# A two-helix minibinder against a sugar O-acetyltransferase

The target is the sugar O-acetyltransferase of Arachnia propionica.

Target sequence: MDVQGFRDRMASGVPIRAGDPTHEQLRALAQEALFLCAEINGSFHDPEELRMLLTMLFGRRVPDSLTLLPPFTTDCGKNTEIGQDVVINSGCRFQDQGGLRIGDGVLISPNVVISTLDHDLNPNRRADLIPAAVELEEKVWVGANATILKGVRVGYGAVIGAGAVVTRHVPPLAVVAGVPARVIRQL

Starting binder sequence: GSKEVRELEEIYKSKAKEVIEEVEERVEESGGNLEDLQELIRLVFQFIRFKAFMKALIAELDAQ

A model of the two together, with the target as the first chain:
Amino acid sequence: MDVQGFRDRMASGVPIRAGDPTHEQLRALAQEALFLCAEINGSFHDPEELRMLLTMLFGRRVPDSLTLLPPFTTDCGKNTEIGQDVVINSGCRFQDQGGLRIGDGVLISPNVVISTLDHDLNPNRRADLIPAAVELEEKVWVGANATILKGVRVGYGAVIGAGAVVTRHVPPLAVVAGVPARVIRQL
Amino acid sequence: GSKEVRELEEIYKSKAKEVIEEVEERVEESGGNLEDLQELIRLVFQFIRFKAFMKALIAELDAQ
């Protein structure tokens, strides 16, 4: 399996229908992620050991400046890109098969869920998977217990309030809150 | 004693540095090839078992 080919397939946004061989790739990546996350979360690792495990999980060298606090889970790992000076606090869960880009200086508070994959709304096609990337631009601050759904772009310096469910793009320097999240302030 | 503990800690640190550097270099070189990554996962877990053994041995010596 070629990880770059997988990333390109997900970026296309083409639905993954029943019988698509991409399902086997998704299962294989999820099993590897489960295995690595179990080790990451199951015992203490000093910073260099944690960086090694995260490098394996993401399939590329993670920045030395990354602070990631376990527990952490992902269904994939191989389609997340992480910039410099990022903090990912404890309890975060990424469903990143569809693509996740985290810009420089992004702060992600505890228990944040990010989803990049949906099922079809039609129950007769519920087995189809619909990928759409999430982008967190530079200096974004994601509040604790927030949920970010597939295909959302969060603009430079925006703040996502604690517990918010973000279903739409967030403008730069906006503060959003609520379920569904709405702009409550401009910075 | 404490000399034996320090010696074991140095052995562990030296091996850890070696494995971490090898893994990180080979992940970059793999280009995402799954077979290469599967070999690296095996190396990582062999090291983790070694770490668990060394920590248990150090704890036993500290208890004396």

Every structure and every effect on binding described here is a computational prediction, not a measurement.

## Helix 2 and the methionine patch

The first step, I41Y, leaves predicted affinity about the same. In helix 2 of the binder, I41 rests against the target's E32 and M56. Tyrosine keeps both contacts, reaches the target's L36 and forms a hydrogen bond to E32. Meanwhile the binder's E28 lets go of the target's R61, so gains and losses may cancel. The starting design remains the baseline.

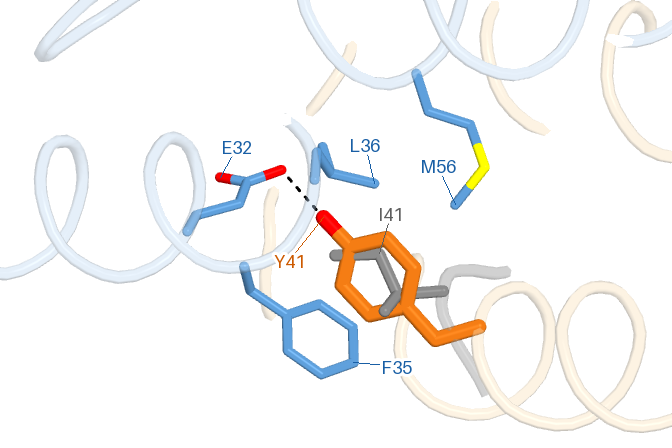
I41Y beside target E32, F35, L36 and M56, with the old side chain in gray, the new one in orange and target residues in blue. Here and below, any dashes link polar atoms that lie close in one sampled model; the description keeps to bonds found in a majority of the models.

With F47I, further along the same helix, the design is predicted to bind far worse. The phenylalanine lies against the target's E49 and M52, where a broad ring suits the flexible methionine side chain. The isoleucine variant cannot be placed on the target with confidence, so its contacts are unknown. A shorter, branched residue plausibly fails to cover the same surface. F47 stays.

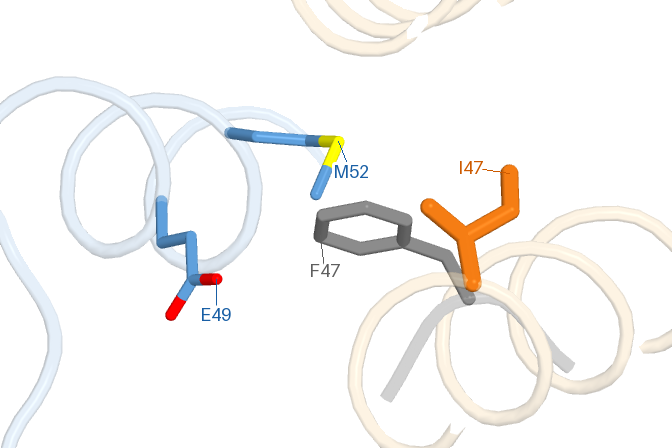
F47I with target E49 and M52.

## Helix 1 along the target's E48 to R61

Predicted affinity decreases with E28Q. Near the end of binder helix 1, the glutamate leans on the target's R61 and forms a hydrogen bond to its backbone. Glutamine is almost the same size but only grazes R61. The negative charge probably helps hold the side chain beside this arginine-bearing loop, and the edit is dropped.

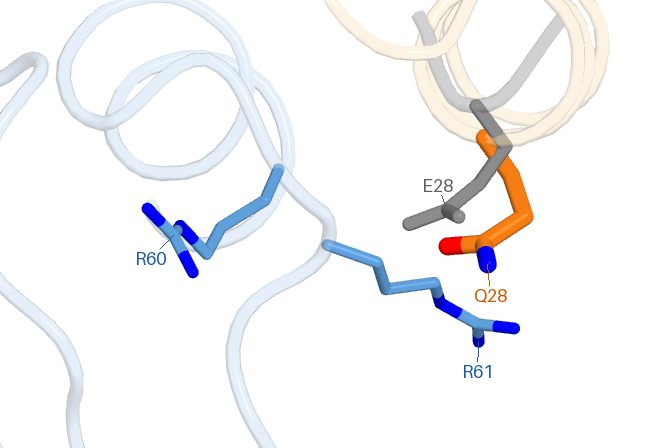
E28Q near target R60 and R61.

The next step, I20L, is predicted to be advantageous. Isoleucine in the middle of helix 1 touches the target's E48, E49 and M52; leucine keeps E48 and M52 but trades E49 for R51. The binder's V19 also settles against M52, while its V23 shifts to the target's T55. Leucine branches further from the backbone, which may fit better between the methionine and the hydrocarbon stems of the charged residues. It also generally favors a helix. This design becomes the baseline.

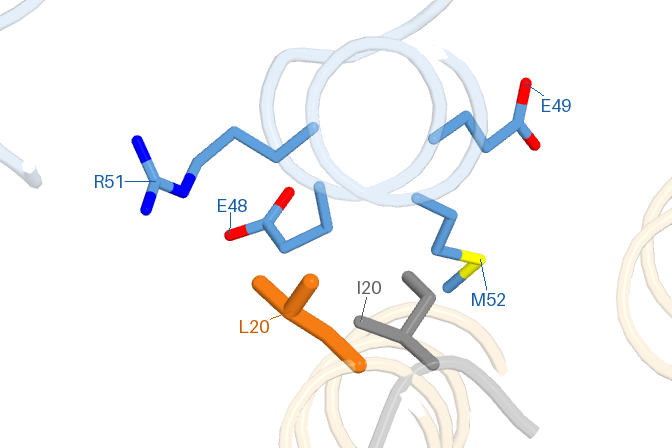
I20L among target E48, E49, R51 and M52.

## The far end of helix 2

K55D is predicted to bind better than that baseline. Neither lysine nor aspartate makes a lasting contact with the target from this position. Elsewhere, the binder's A16 meets the target's E48 and its V23 returns to M52, while its L40 leaves M56. The contacts offer no clear explanation, though a small adjustment of the pose may contribute. The baseline now carries I20L and K55D.

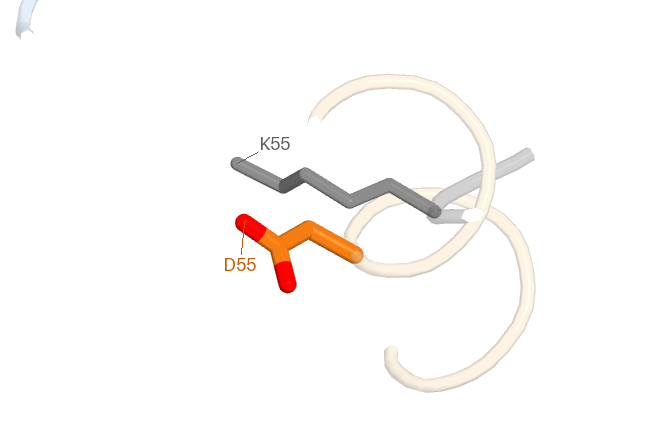
K55D, with no target residue close enough to be drawn.

L61E is predicted to be tolerated, with no real gain or loss. The position lies near the binder's C terminus, and neither residue engages the target steadily. That distance from the interface probably explains why a charge can replace a hydrophobic group with so little effect. The baseline keeps leucine.

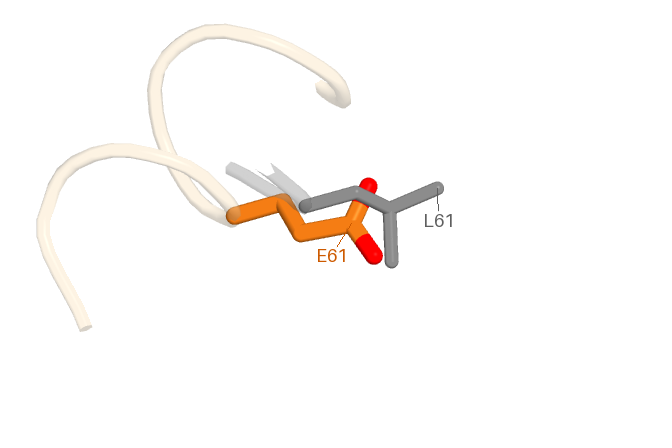
L61E, with no target residue near enough to appear.

## Around the target's M52

Predicted affinity falls sharply with V44I. Valine in binder helix 2 sits against the target's M52 and M56, and isoleucine additionally reaches L53. In helix 1, however, the binder's L20 loses the target's E48, and its Y12 switches hydrogen-bond partner from the target's E49 to D46. The site seems already full, so that even a slightly longer side chain disturbs the fit. Valine is retained.

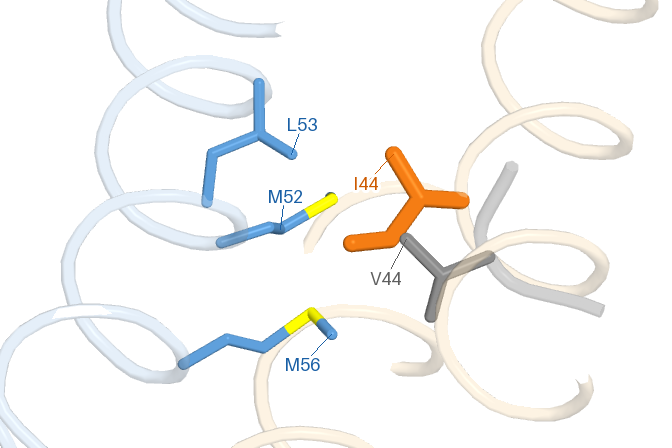
V44I against target M52, L53 and M56.

The design with A16F is predicted to bind worse. Alanine in helix 1 touches only the target's E48, whereas phenylalanine extends to E49 and M52. At the same time the binder's F47 loses M52, and its Y12 loses the hydrogen bond to E49. The new ring appears to compete for surface that the binder already covers, and it is not kept.

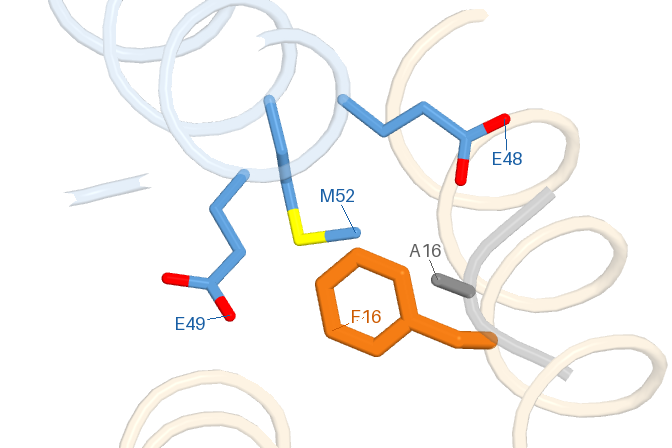
A16F alongside target E48, E49 and M52.

L20I restores the starting residue in a binder that now has D55, and predicted affinity is much lower. Isoleucine still touches the target's E48 and M52 but gives up leucine's contact with R51. The binder's A16 also separates from E48, and its E28 from the target's R61. The comparison again suggests that side-chain shape matters here, since the two residues are isomers. Leucine stays.

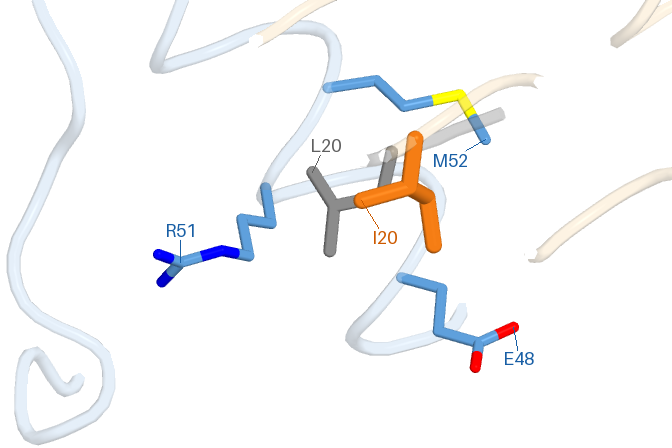
L20I with target E48, R51 and M52.

One helical turn further on, V23A is predicted to be severely damaging. Valine nestles against the target's M52 and T55, while the alanine variant yields no reliable model of the complex. Trimming the side chain presumably leaves a gap in the hydrophobic center of the interface. The baseline is unchanged.

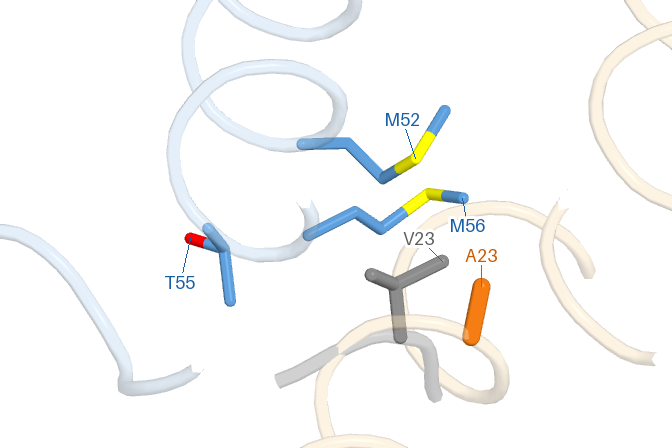
V23A near target M52, T55 and M56.

## The polar rim and the connecting loop

R49M lowers predicted affinity by a large margin. The arginine, in binder helix 2, forms a salt bridge with the target's E39; methionine finds no stable partner. Several contacts of helix 1 also disappear, including that of the binder's L20 with the target's E48. The charge pair may help fix the orientation of the whole binder, which a neutral chain cannot do. Arginine is kept.

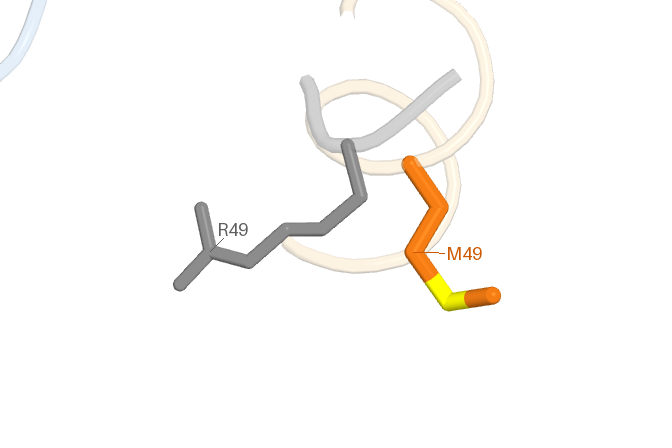
R49M, with the old binder laid onto the new pose and no target residue close enough to be drawn.

The N33Y variant is predicted to bind much worse. From the loop between the binder's helices, asparagine touches the target's D2 and V3 and makes a hydrogen bond to the V3 backbone. Tyrosine lies against the target's M1 and V3 without that bond. A compact amide is well suited to pairing with exposed backbone, and a bulky ring probably cannot take over that role. The edit is discarded.

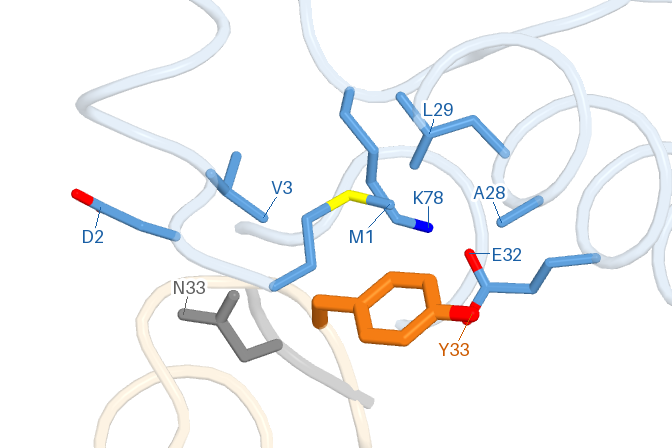
N33Y amid target M1, D2, V3, A28, L29, E32 and K78.

## Helix 1 and the target's charged side chains

With L20R, predicted affinity decreases steeply. Arginine preserves leucine's contacts with the target's E48 and M52 and adds a salt bridge to E48, but it also brings positive charge close to the target's R51. Repulsion, together with the cost of partly burying a charge, likely outweighs the new pairing. The baseline retains L20.

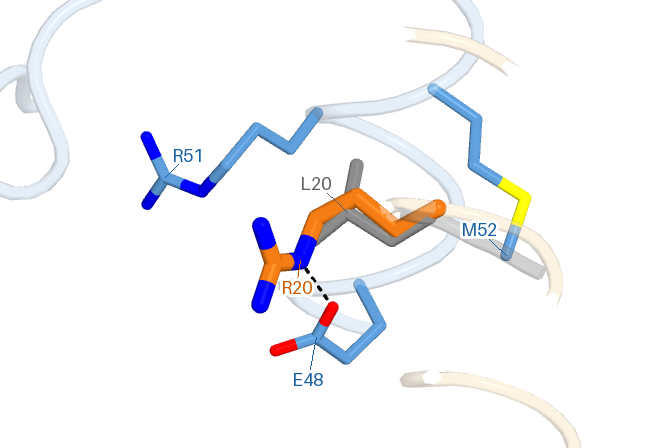
L20R between target E48, R51 and M52.

Predicted affinity is essentially unchanged by E24N. The binder's glutamate forms a salt bridge with the target's R61 but also lies near the like-charged D64. Asparagine still touches R61 and makes a hydrogen bond to the target's T55. Giving up both an attraction and a repulsion, while staying polar, may amount to an even trade. Glutamate remains in place.

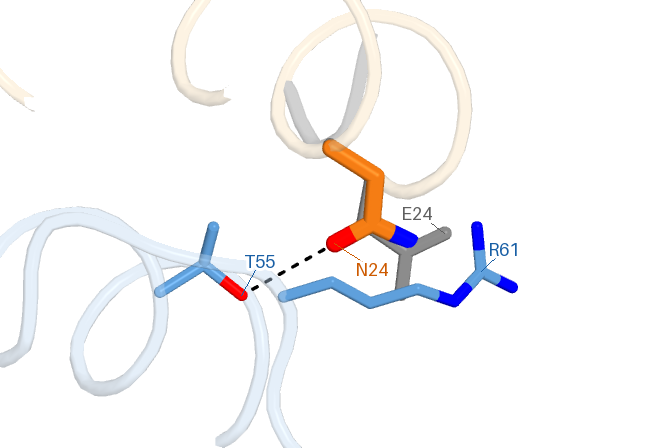
E24N beside target T55 and R61.

For Y12L, predicted affinity is higher. The tyrosine, early in helix 1, donates a hydrogen bond to the target's E49, while leucine has no persistent target contact. The binder's K51 now forms a salt bridge with E49, although its D55 comes near the target's like-charged D46. Removing the tyrosine may free E49 for a better partner. Y12L joins I20L and K55D in the baseline.

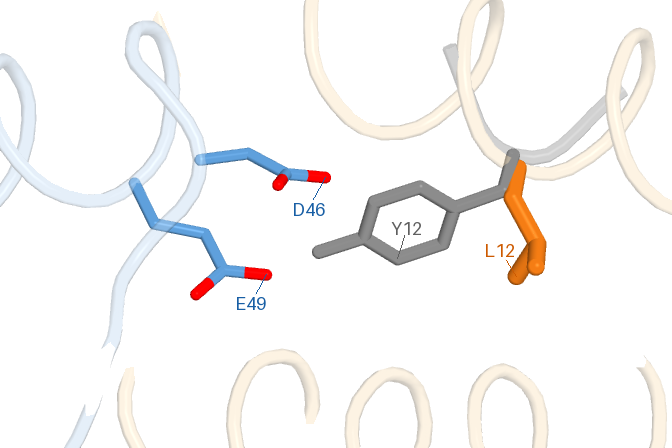
Y12L near target D46 and E49.

E24F is predicted to be strongly damaging. In the current baseline, glutamate pairs with both R51 and R61 of the target. Phenylalanine touches these arginines and T55 but forms no salt bridges, and the binder's N33 loses its hold on the target's D2 and V3. Since asparagine was tolerated, the likely problem is a large nonpolar ring in a polar site, more than the missing charge. The edit is not adopted.

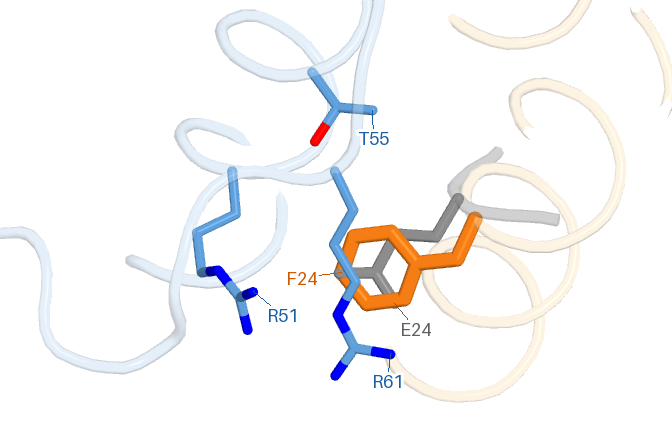
E24F against target R51, T55 and R61.

The L20D design is predicted to bind far worse. Where leucine spans the target's E48, R51 and M52, aspartate merely brushes M52. It is probably too short and too polar to fill this site, and its charge would be unwelcome beside E48. The baseline stands.

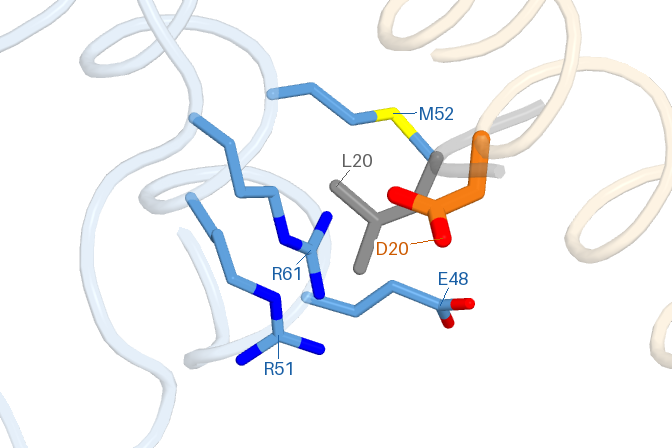
L20D with target E48, R51, M52 and R61.

## What the target asks of a binder

The best design combines Y12L, I20L and K55D. It is predicted to bind far better than the starting design, and its interface is modelled with confidence.

Final binder sequence: GSKEVRELEEILKSKAKEVLEEVEERVEESGGNLEDLQELIRLVFQFIRFKAFMDALIAELDAQ

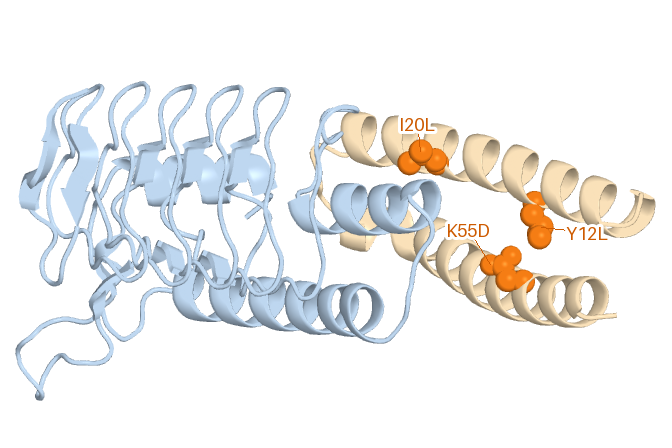
The whole final complex, with the target in pale blue, the binder in pale orange and the side chains that differ from the start as orange spheres.

The predictions favor a closely fitted hydrophobic center around the target's M52, supplied by the binder's V19, L20, V23, V44 and F47. Position 20 prefers leucine to its isomer and to either charged residue tried. Positions 23 and 44 suit valine, 47 suits an aromatic ring, and 16 does better small. The binder's F45 and I48 extend this surface toward the target's L53, though neither was varied.

Around that center, the predictions favor matched polar groups on the binder: arginine at 49 for the target's E39, asparagine at 33 for the backbone of its V3, and glutamate at 28 near its R61. Binder position 24 accepts glutamate or asparagine. Leucine is preferred to tyrosine at 12, perhaps leaving the target's E49 to the binder's K51, and aspartate is preferred at 55 for reasons that remain unclear.

The changes to avoid, by these predictions, are crowding or hollowing out the packing around the target's M52, placing a charge at binder position 20, and replacing the polar residues at 24, 33 or 49 with large, mostly nonpolar ones.